Substitutions in a minibinder against a Clostridioides FliH/SctL family protein

The target is a FliH/SctL family protein from Clostridioides: MKNQANLILLQANEKMTEYIKEKNKEIVRLAINMASSVLKKHFEDEESMSDLLKQIIQDYEGSSSFIVRCNSFYKDNIEKEFELFKEETSLKSSVFVIADDSIDKGNAIIQKENGRIIVGIDCAMEKLKEELLGE

The starting minibinder is: SRRRRRRAIRRLLLEFLRTEAAMQALEEDGDDPDARELYRQLKPRAKALIPALVEVVRELAAGDAQ

Modelled complex:
Amino acid sequence: MKNQANLILLQANEKMTEYIKEKNKEIVRLAINMASSVLKKHFEDEESMSDLLKQIIQDYEGSSSFIVRCNSFYKDNIEKEFELFKEETSLKSSVFVIADDSIDKGNAIIQKENGRIIVGIDCAMEKLKEELLGE
Amino acid sequence: SRRRRRRAIRRLLLEFLRTEAAMQALEEDGDDPDARELYRQLKPRAKALIPALVEVVRELAAGDAQ
């Protein structure tokens, strides 16, 4: 009798623990989906990519030149804004843009002297997934 | 308001994108001690952004149930 009662309580506790874990995962998945939506909306603006790139280069500043691969939607704005940004901040870095329409809006690949940076919606959502779900 | 919460989420997400990209770049320069120090400074900020984003989204989901 005591062994059966203990087993039932253990099994009930395991079921409750699993239920709570699954509900937490559902909330995290919702958060990731909403985050993706918010970013997609933001990156519909032509200025969005150049604004992001300026901030990245200001935080890093370890290379003299960058080649940015991104959707053609952003190319003219990036070229214009970085010419102005370079003059205003005395930035010595050069930025070249290669249009690549196989890269979705909101994503970019930045090639620098010592490697490359993958940036944008898809990379960020994978990072959130790894941090919050362990996948 | 919903608009204010959306702008807060957007701001946190963009800071996350920016910080993760900067850390990627600094990892590529791992032999430079200045790069290592900046990485050490940025990593806690990047990690703190994730729970903050989840909390703001949870608040949005709760408000939308009204």
């Amino acid at each position: 009798m005591k062994n059966q009662a203990n087993l039932i309580l253990l099994q009930a506790n395991e079921k409750m623990t699993e239920y709570i874990k699954e509900k937490n995962k559902e909330i995290v998945r919702l958060a990731i989906n909403m985050a993706s939506s918010v970013l997609k909306k933001h990156f519909e603006d032509e200025e969005s990519m150049s604004d992001l790139l300026k901030q990245i280069i200001q935080d890093y500043e370890g290379s003299s030149s960058f080649i940015v691969r991104c959707n053609s939607f952003y190319k003219d704005n990036i070229e214009k804004e970085f010419e102005l940004f370079k003059e205003e901040t005395s930035l010595k870095s050069s930025v070249f843009v290669i249009a690549d329409d196989s890269i979705d809006k909101g994503n970019a690949i930045i090639q620098k002297e010592n490697g490359r940076i993958i940036v944008g919606i898809d990379c960020a959502m994978e990072k959130l997934k790894e941090e919050l779900l362990g996948e | 308001s919903r608009r204010r919460r959306r702008r807060a989420i957007r701001r946190l997400l963009l800071e996350f994108l920016r910080t993760e990209a900067a850390m990627q770049a600094l990892e590529e320069d791992g032999d430079d001690p200045d790069a290592r120090e900046l990485y050490r400074q940025l990593k806690p900020r990047a990690k703190a952004l994730i729970p903050a984003l989840v909390e703001v989204v949870r608040e949005l989901a709760a408000g939308d149930a009204q």

All structures here are computer models, and all effects on binding are predicted from them rather than measured.

1. Following Lys47Ala, the binder's predicted affinity stays about level with that of its parent, the starting design. Position 47 lies on the binder's second helix, where neither lysine nor alanine keeps a lasting contact with the target, so trimming the side chain probably costs nothing at the interface. The parent is kept.

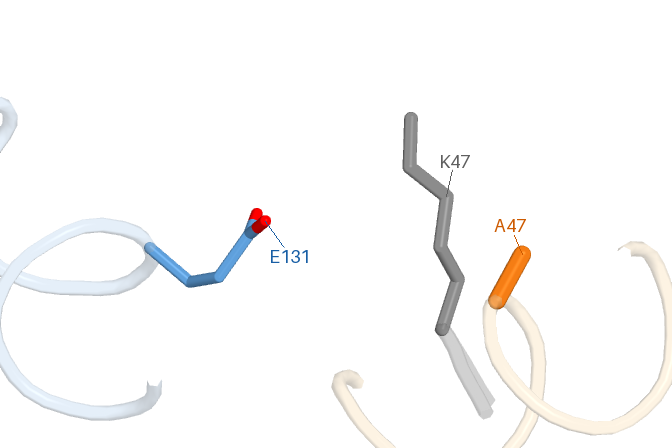
Lys47Ala near target Glu131, with the old side chain in gray, the new one in orange and the target in blue. Only one of the repeated predictions is pictured each time, with dashes for its possible hydrogen bonds; the text goes by what most predictions agree on, which may be fewer bonds.

2. For Phe16Trp with Arg18Gln, both on the first helix, predicted binding is far lower than the parent's. Tryptophan keeps phenylalanine's contacts with target Ala124, Lys127 and Leu128, reaches Glu131 and hydrogen-bonds to the Ala124 backbone. Glutamine touches target Leu52 and Gln55 but, being uncharged, cannot replace arginine's salt bridge to Asp59. Binder Val54 also leaves target Leu132. These losses may outweigh the added contacts, though neither substitution can be blamed alone. Both are discarded.

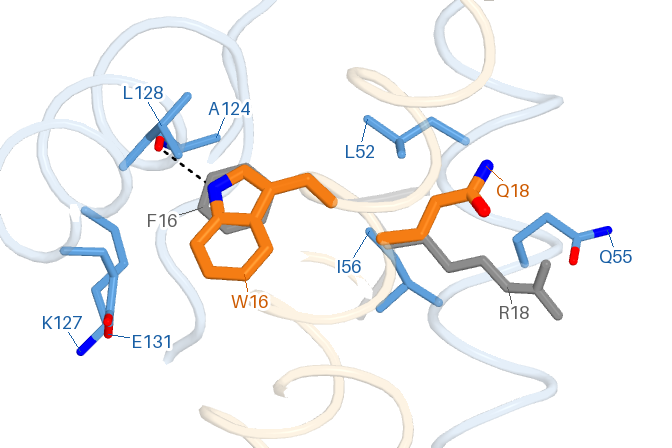
Phe16Trp and Arg18Gln with target Leu52, Gln55, Ile56, Ala124, Lys127, Leu128 and Glu131.

3. According to the prediction, the Arg6Lys mutant binds much as the parent does. Arg6, early in the binder's first helix, only grazes target Val38, and lysine keeps the positive charge without settling against the target. There seems to be little to lose here, and the parent stays.

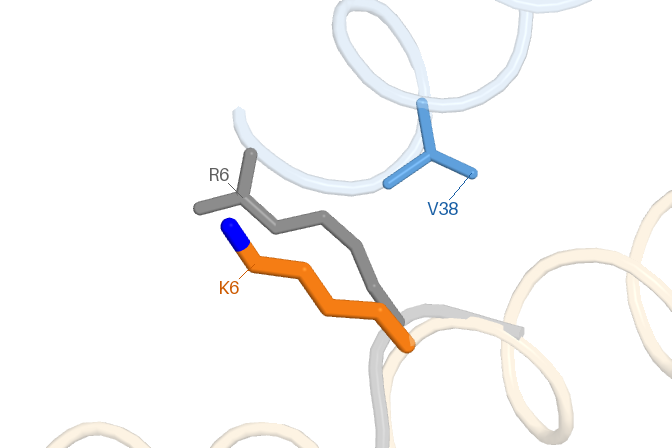
Arg6Lys beside target Val38.

4. In the model, Ile50Thr in the binder leaves binding essentially as it is. Both side chains rest against target Glu131 from the second helix. That neighbour is charged, which may be why a smaller, polar residue serves as well as a hydrophobic one. With nothing gained, Ile50 is retained.

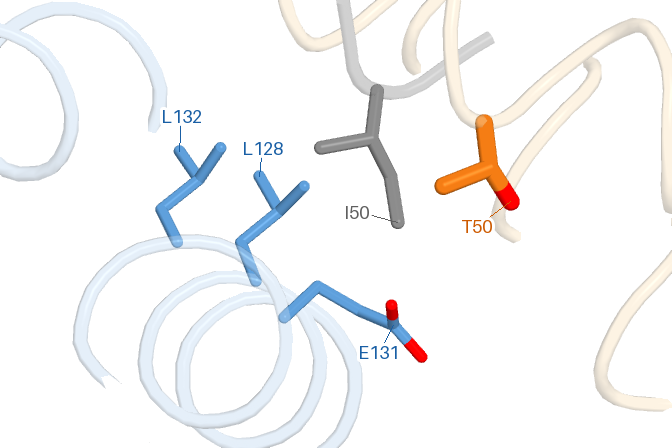
Ile50Thr with target Leu128, Glu131 and Leu132.

5. Incorporating Ile9Glu and Leu14Arg is expected to reduce affinity sharply. On the parent's first helix, Ile9 has no consistent partner, while Leu14 sits against target Leu39, His42 and Phe43. The mutant cannot be placed reliably on the target, so its contacts are unknown. Bringing a charge into that largely hydrophobic patch is a plausible cause, but Glu9 may contribute. Neither is kept.

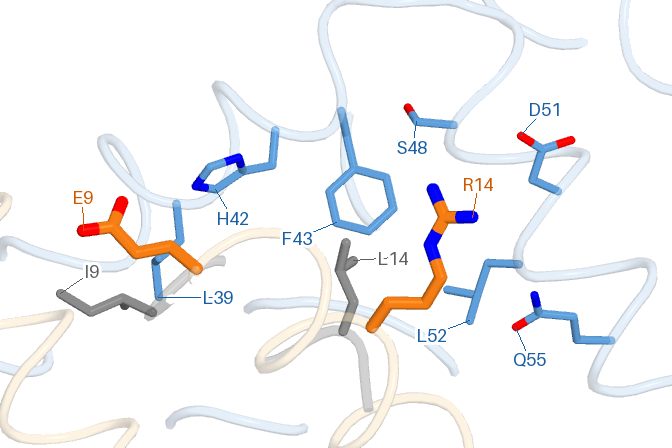
Leu14Arg and Ile9Glu with target residues including Leu39, His42, Phe43 and Leu52.

6. For the mutant carrying Phe16Leu and Val57Ala, modelled binding deteriorates. Where phenylalanine spans target Ala124, Lys127 and Leu128, leucine reaches only Leu128. On the second helix, valine's packing against target Ala31 gives way to alanine's faint contact with Ala31 and Met34. Two smaller side chains probably loosen the fit, despite a new contact between binder Glu28 and target Asn114. The parent stands.

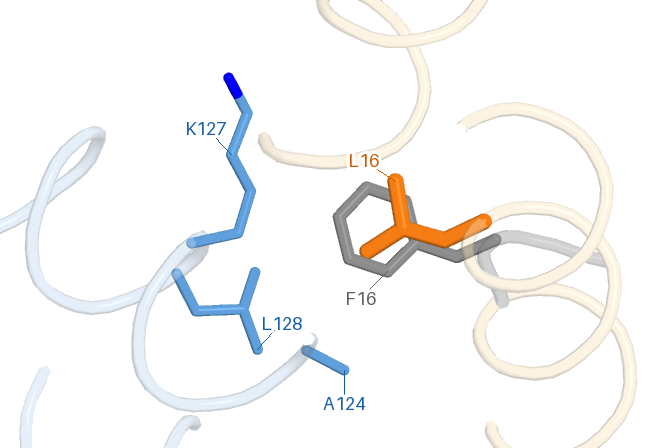
Phe16Leu with target Ala124, Lys127 and Leu128.

7. Following Arg10Tyr and Leu60Ile, predicted affinity falls far below the parent's. Binder Arg10 lies along target Val38 and His42, and Leu60, on the other helix, meets target Met34. The mutant has no dependable binding arrangement from which to read new contacts. Either trading a flexible, charged side chain for a ring or moving a branch closer to the helix backbone could be responsible. The pair is dropped.

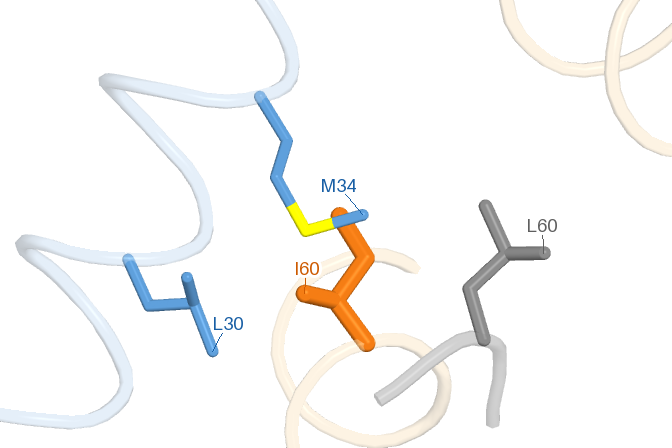
Leu60Ile with target Leu30 and Met34, the mutant superimposed on the parent's pose.

8. For Leu14Tyr with Phe16His, computed binding is much lower. The parent's two nonpolar side chains cover separate target patches, around Leu39 and Phe43 and around Ala124 and Leu128. Both replacements bring polar groups that are costly to bury, and tyrosine adds bulk. This is only a possible explanation, since the model cannot position the mutant with confidence. The parent is unchanged.

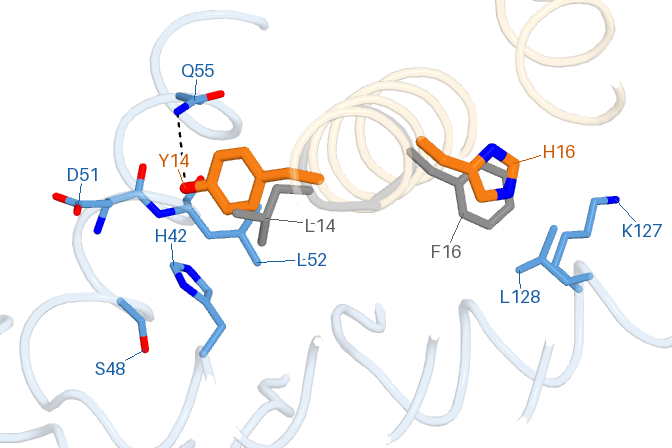
Leu14Tyr and Phe16His with target residues including His42, Leu52, Lys127 and Leu128.

9. According to the prediction, the mutant with Arg10Met and Ala21Pro binds far worse than the parent. Its placement is uncertain. Binder Ala21 normally tucks against target Ile56 and Val119, and proline, which cannot donate a backbone hydrogen bond, may distort the first helix there. Removing arginine from beside target Val38 and His42 could also matter. Both substitutions are set aside.

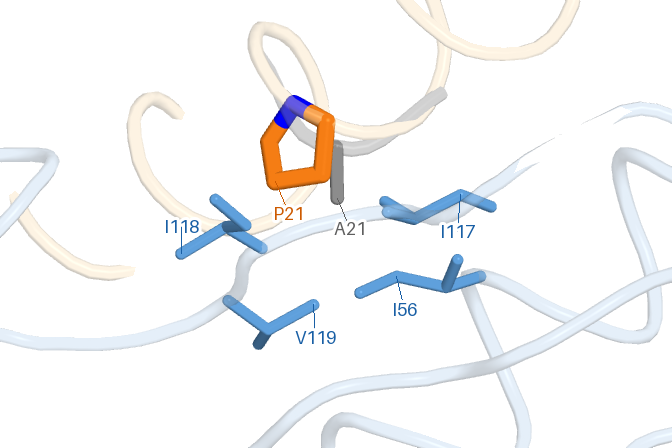
Ala21Pro with target Ile56, Ile117, Ile118 and Val119.

10. Leu14Ile and Ala25Leu in the binder's first helix are predicted to strengthen binding. Isoleucine preserves the contacts with target Leu39, His42 and Phe43. Leu25 keeps alanine's packing against target Tyr60, Lys112 and Ile117 and extends to Phe66, suggesting that it fills spare hydrophobic space, although its effect is not isolated. Binder Arg45 gains a salt bridge to target Asp59, and binder Glu28 shifts from target Lys112 to Gly115. Hydrogen bonds from binder positions 24 and 25 to target Ile118 and Lys112, respectively, drop out. This mutant becomes the parent.

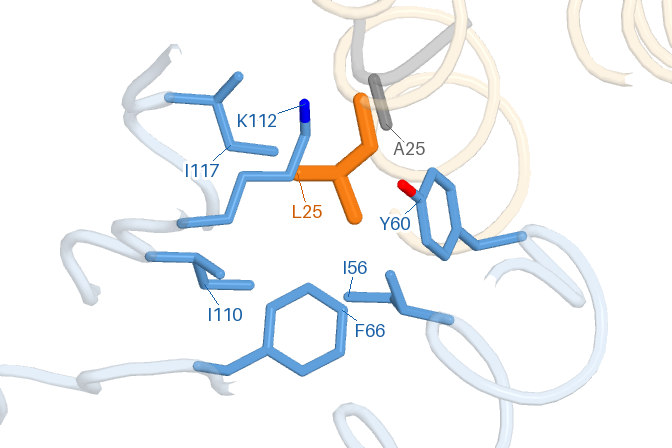
Ala25Leu among target Ile56, Tyr60, Phe66, Ile110, Lys112 and Ile117.

11. Incorporating Ala21Gly is not expected to alter affinity appreciably. Without alanine's methyl group against target Ile56 and Val119, glycine only brushes that surface. Binder Leu25 now reaches target Ile56 and binder Ile9 meets target Val38, while binder Ile14 and Glu20 lose target Leu39 and Lys127, respectively. These shifts may roughly cancel. Ala21 stays.

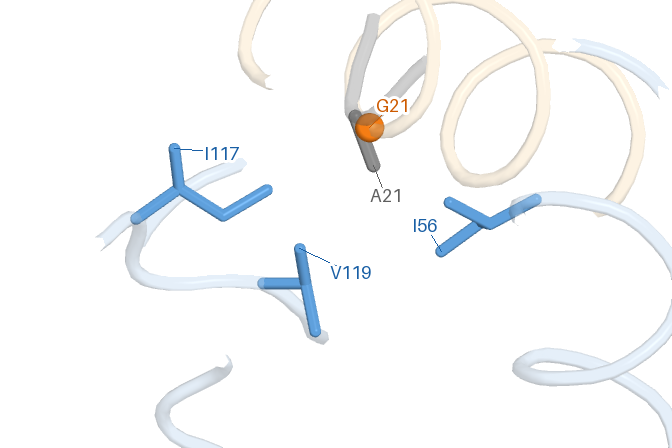
Ala21Gly with target Ile56, Ile117 and Val119.

12. For the mutant with Glu28Asp and Leu60Asn, predicted binding deteriorates greatly. Binder Glu28 rests on target Gly115, whereas the shorter aspartate merely skims that region. Binder Leu60 covers target Met34 and Ala35, a nonpolar surface that polar asparagine hardly engages. Binder Ile50 gains target Leu132, but Ile14 loses target Leu39 and Arg45 its salt bridge to target Asp59. Looser packing on both helices may explain the drop. The parent is kept.

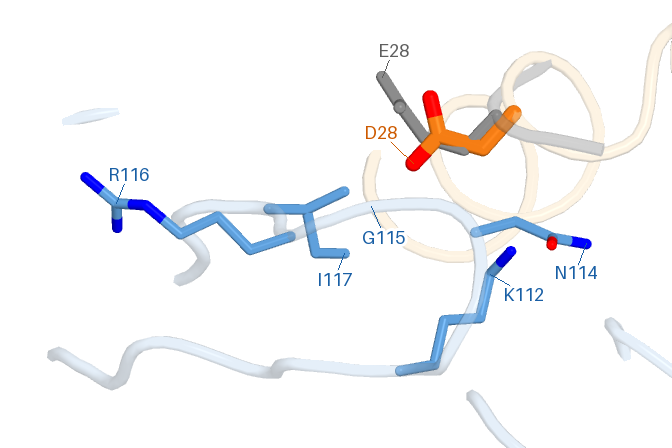
Glu28Asp with target Lys112, Asn114, Gly115, Arg116 and Ile117.

13. Following Arg10Trp and Asp29Lys, computed affinity decreases steeply relative to the parent. Asp29, late in the binder's first helix, hydrogen-bonds to target Tyr60 and forms a salt bridge with Lys112, so a lysine there would face a like charge. Tryptophan meanwhile replaces the arginine beside target Val38 and His42. Either could be harmful, and no trustworthy pose emerges to distinguish them. Neither is carried forward.

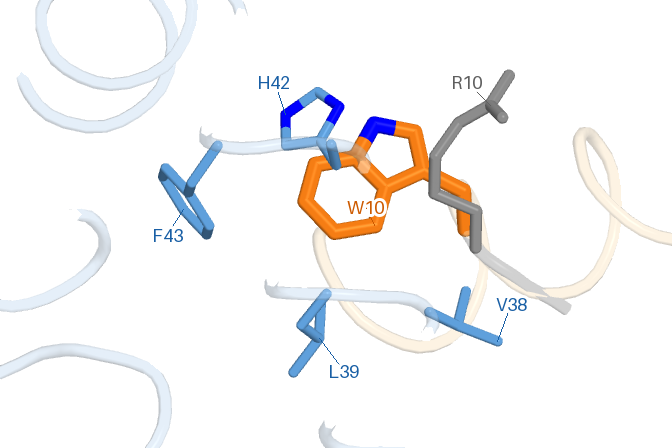
Arg10Trp with target Val38, Leu39, His42 and Phe43, the mutant superimposed on the parent's pose.

14. For Arg10Phe alone, predicted binding is far lower. The binder docks differently, with Phe10 against target Val28 instead of Val38 and His42. This single substitution shows that changing position 10 is enough for a large predicted loss, consistent with the tyrosine, methionine and tryptophan double mutants. All four remove a positive charge, which may matter, though arginine shows no salt bridge to explain why. Arg10 is retained.

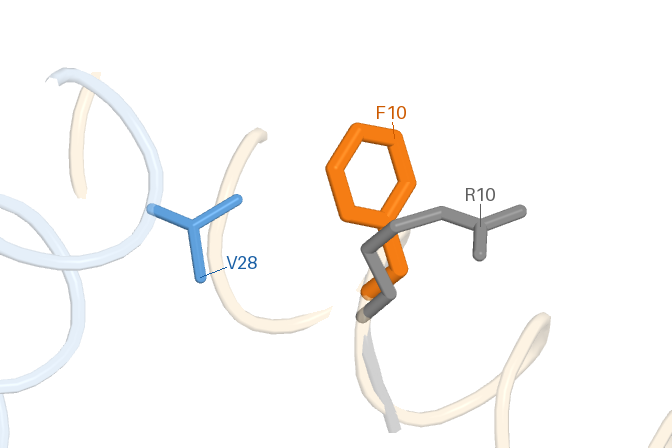
Arg10Phe with target Val28, the parent superimposed on the mutant's pose.

15. According to the prediction, the mutant with Glu20Trp and Asp29Val binds worse than the parent. Again the binder sits differently: position 20, on the first helix, leaves target Lys127 for Val38. Valine can supply neither aspartate's hydrogen bond to target Tyr60 nor its salt bridge to Lys112, and finds no stable contact. Losing that anchor or adding a large ring could drive the rearrangement. The parent stays.

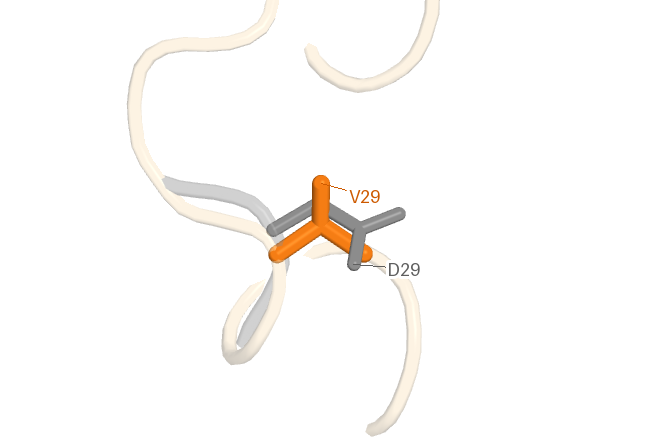
Asp29Val, the parent superimposed on the mutant's pose, with no target residue near enough to draw.

16. In the model, Leu17Ile and Val57Asn in the binder leave binding about where it was. Ile17 keeps target Leu39 and Ala124 and exchanges Phe43 and Gly120 for Leu52, so it still has hydrophobic surroundings. Asn57 keeps target Ala31 but not Leu132, and binder Leu53 loses target Leu128. The contacts do not explain why these losses are tolerated. The parent is retained.

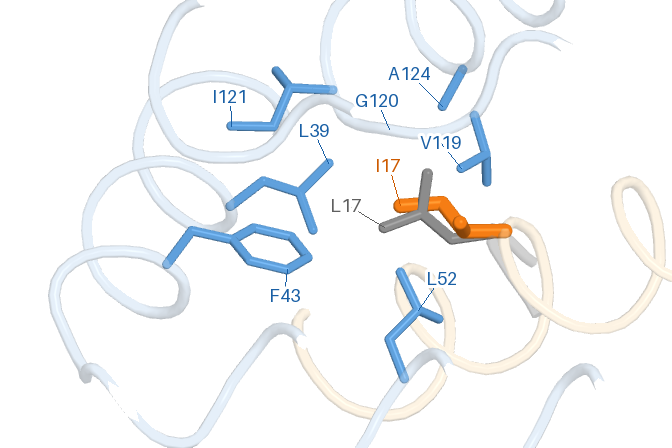
Leu17Ile among target residues including Leu39, Phe43, Leu52, Gly120 and Ala124.

17. Incorporating Leu38Arg is predicted to boost affinity. Leu38, on the binder's second helix, touches target Glu61 but offers nothing to its negative charge. Arginine preserves the packing and adds a salt bridge. As this is the only substitution, the charge pairing is the likely reason for the gain. The mutant becomes the parent.

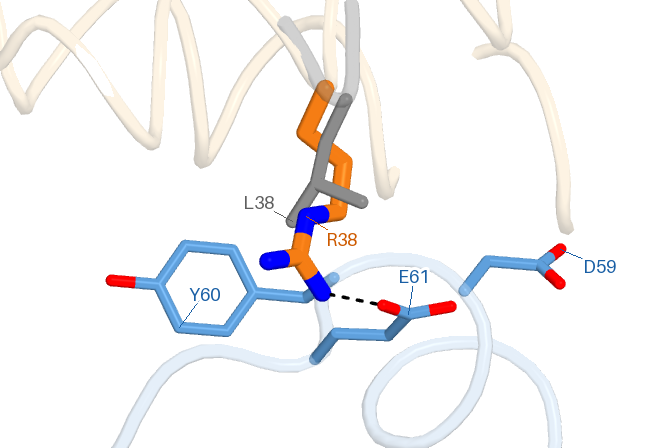
Leu38Arg with target Asp59, Tyr60 and Glu61.

18. For the mutant with Pro51Gln and Asp64Leu, predicted binding improves. Near the binder's C terminus, Asp64 touches only target Met34, whereas leucine covers the hydrophobic patch of Ile27, Leu30, Ala31 and Met34. Neither residue at position 51 holds a target contact, but removing proline may steady the second helix, so credit cannot be assigned to one substitution. Binder Arg6, Ile9 and Ala22 gain target Val38, Ala35 and Tyr60, respectively, while binder Leu13 loses target Val38 and binder Phe16 loses target Ala124 and Leu128. Both substitutions are kept.

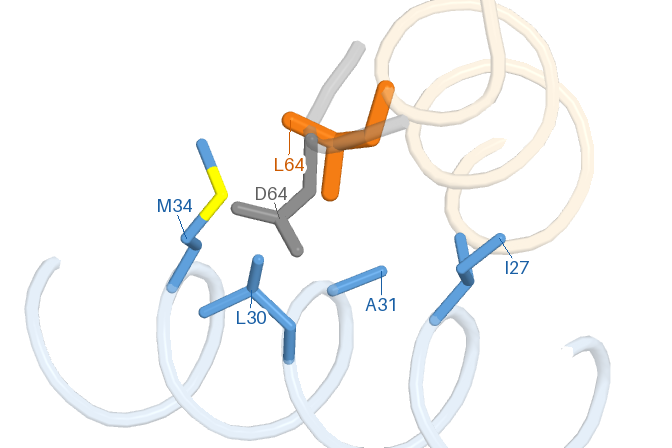
Asp64Leu with target Ile27, Leu30, Ala31 and Met34, the parent superimposed on the mutant's pose.

The best design overall carries Leu14Ile, Ala25Leu, Leu38Arg, Pro51Gln and Asp64Leu. It has a confidently modelled interface and is predicted to bind far better than the starting design.

Its sequence is: SRRRRRRAIRRLLIEFLRTEAAMQLLEEDGDDPDARERYRQLKPRAKALIQALVEVVRELAAGLAQ

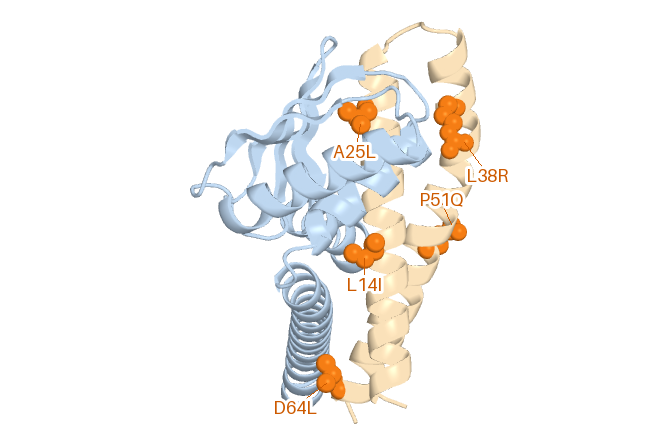
The whole final complex, with the target in pale blue, the binder in pale orange and the side chains that differ from the start as orange spheres.

Against this target, the predictions favor nonpolar packing from both binder helices. On the first, Leu13 and Leu17 cover the surface around target Leu39, and a small residue at 21 faces target Ile56 and Val119. Leucine at 25 reaches target Tyr60 and Phe66, while either leucine or isoleucine suits binder positions 14 and 17. On the second helix, Val57, Leu60 and Leu64 cover the surface around target Ala31, although 57 can tolerate asparagine. Support for the leucines at 25 and 64 comes only from double mutants.

The predictions also favor complementary charges around this packing: binder Arg18 and Arg45 against target Asp59, binder Arg38 against target Glu61, and binder Asp29 against target Lys112. The clearest single-substitution evidence supports adding arginine at binder position 38 and keeping it at 10. Binder positions 6, 47 and 50 tolerate the substitutions tried, without predicted benefit.

The predictions argue against replacing binder Arg10. Less certainly, because the substitutions come in pairs, they also disfavor charged or bulky polar residues at binder position 14, replacing Phe16 or Leu60, proline at 21, shortening Glu28, and removing the charges of Arg18 or Asp29.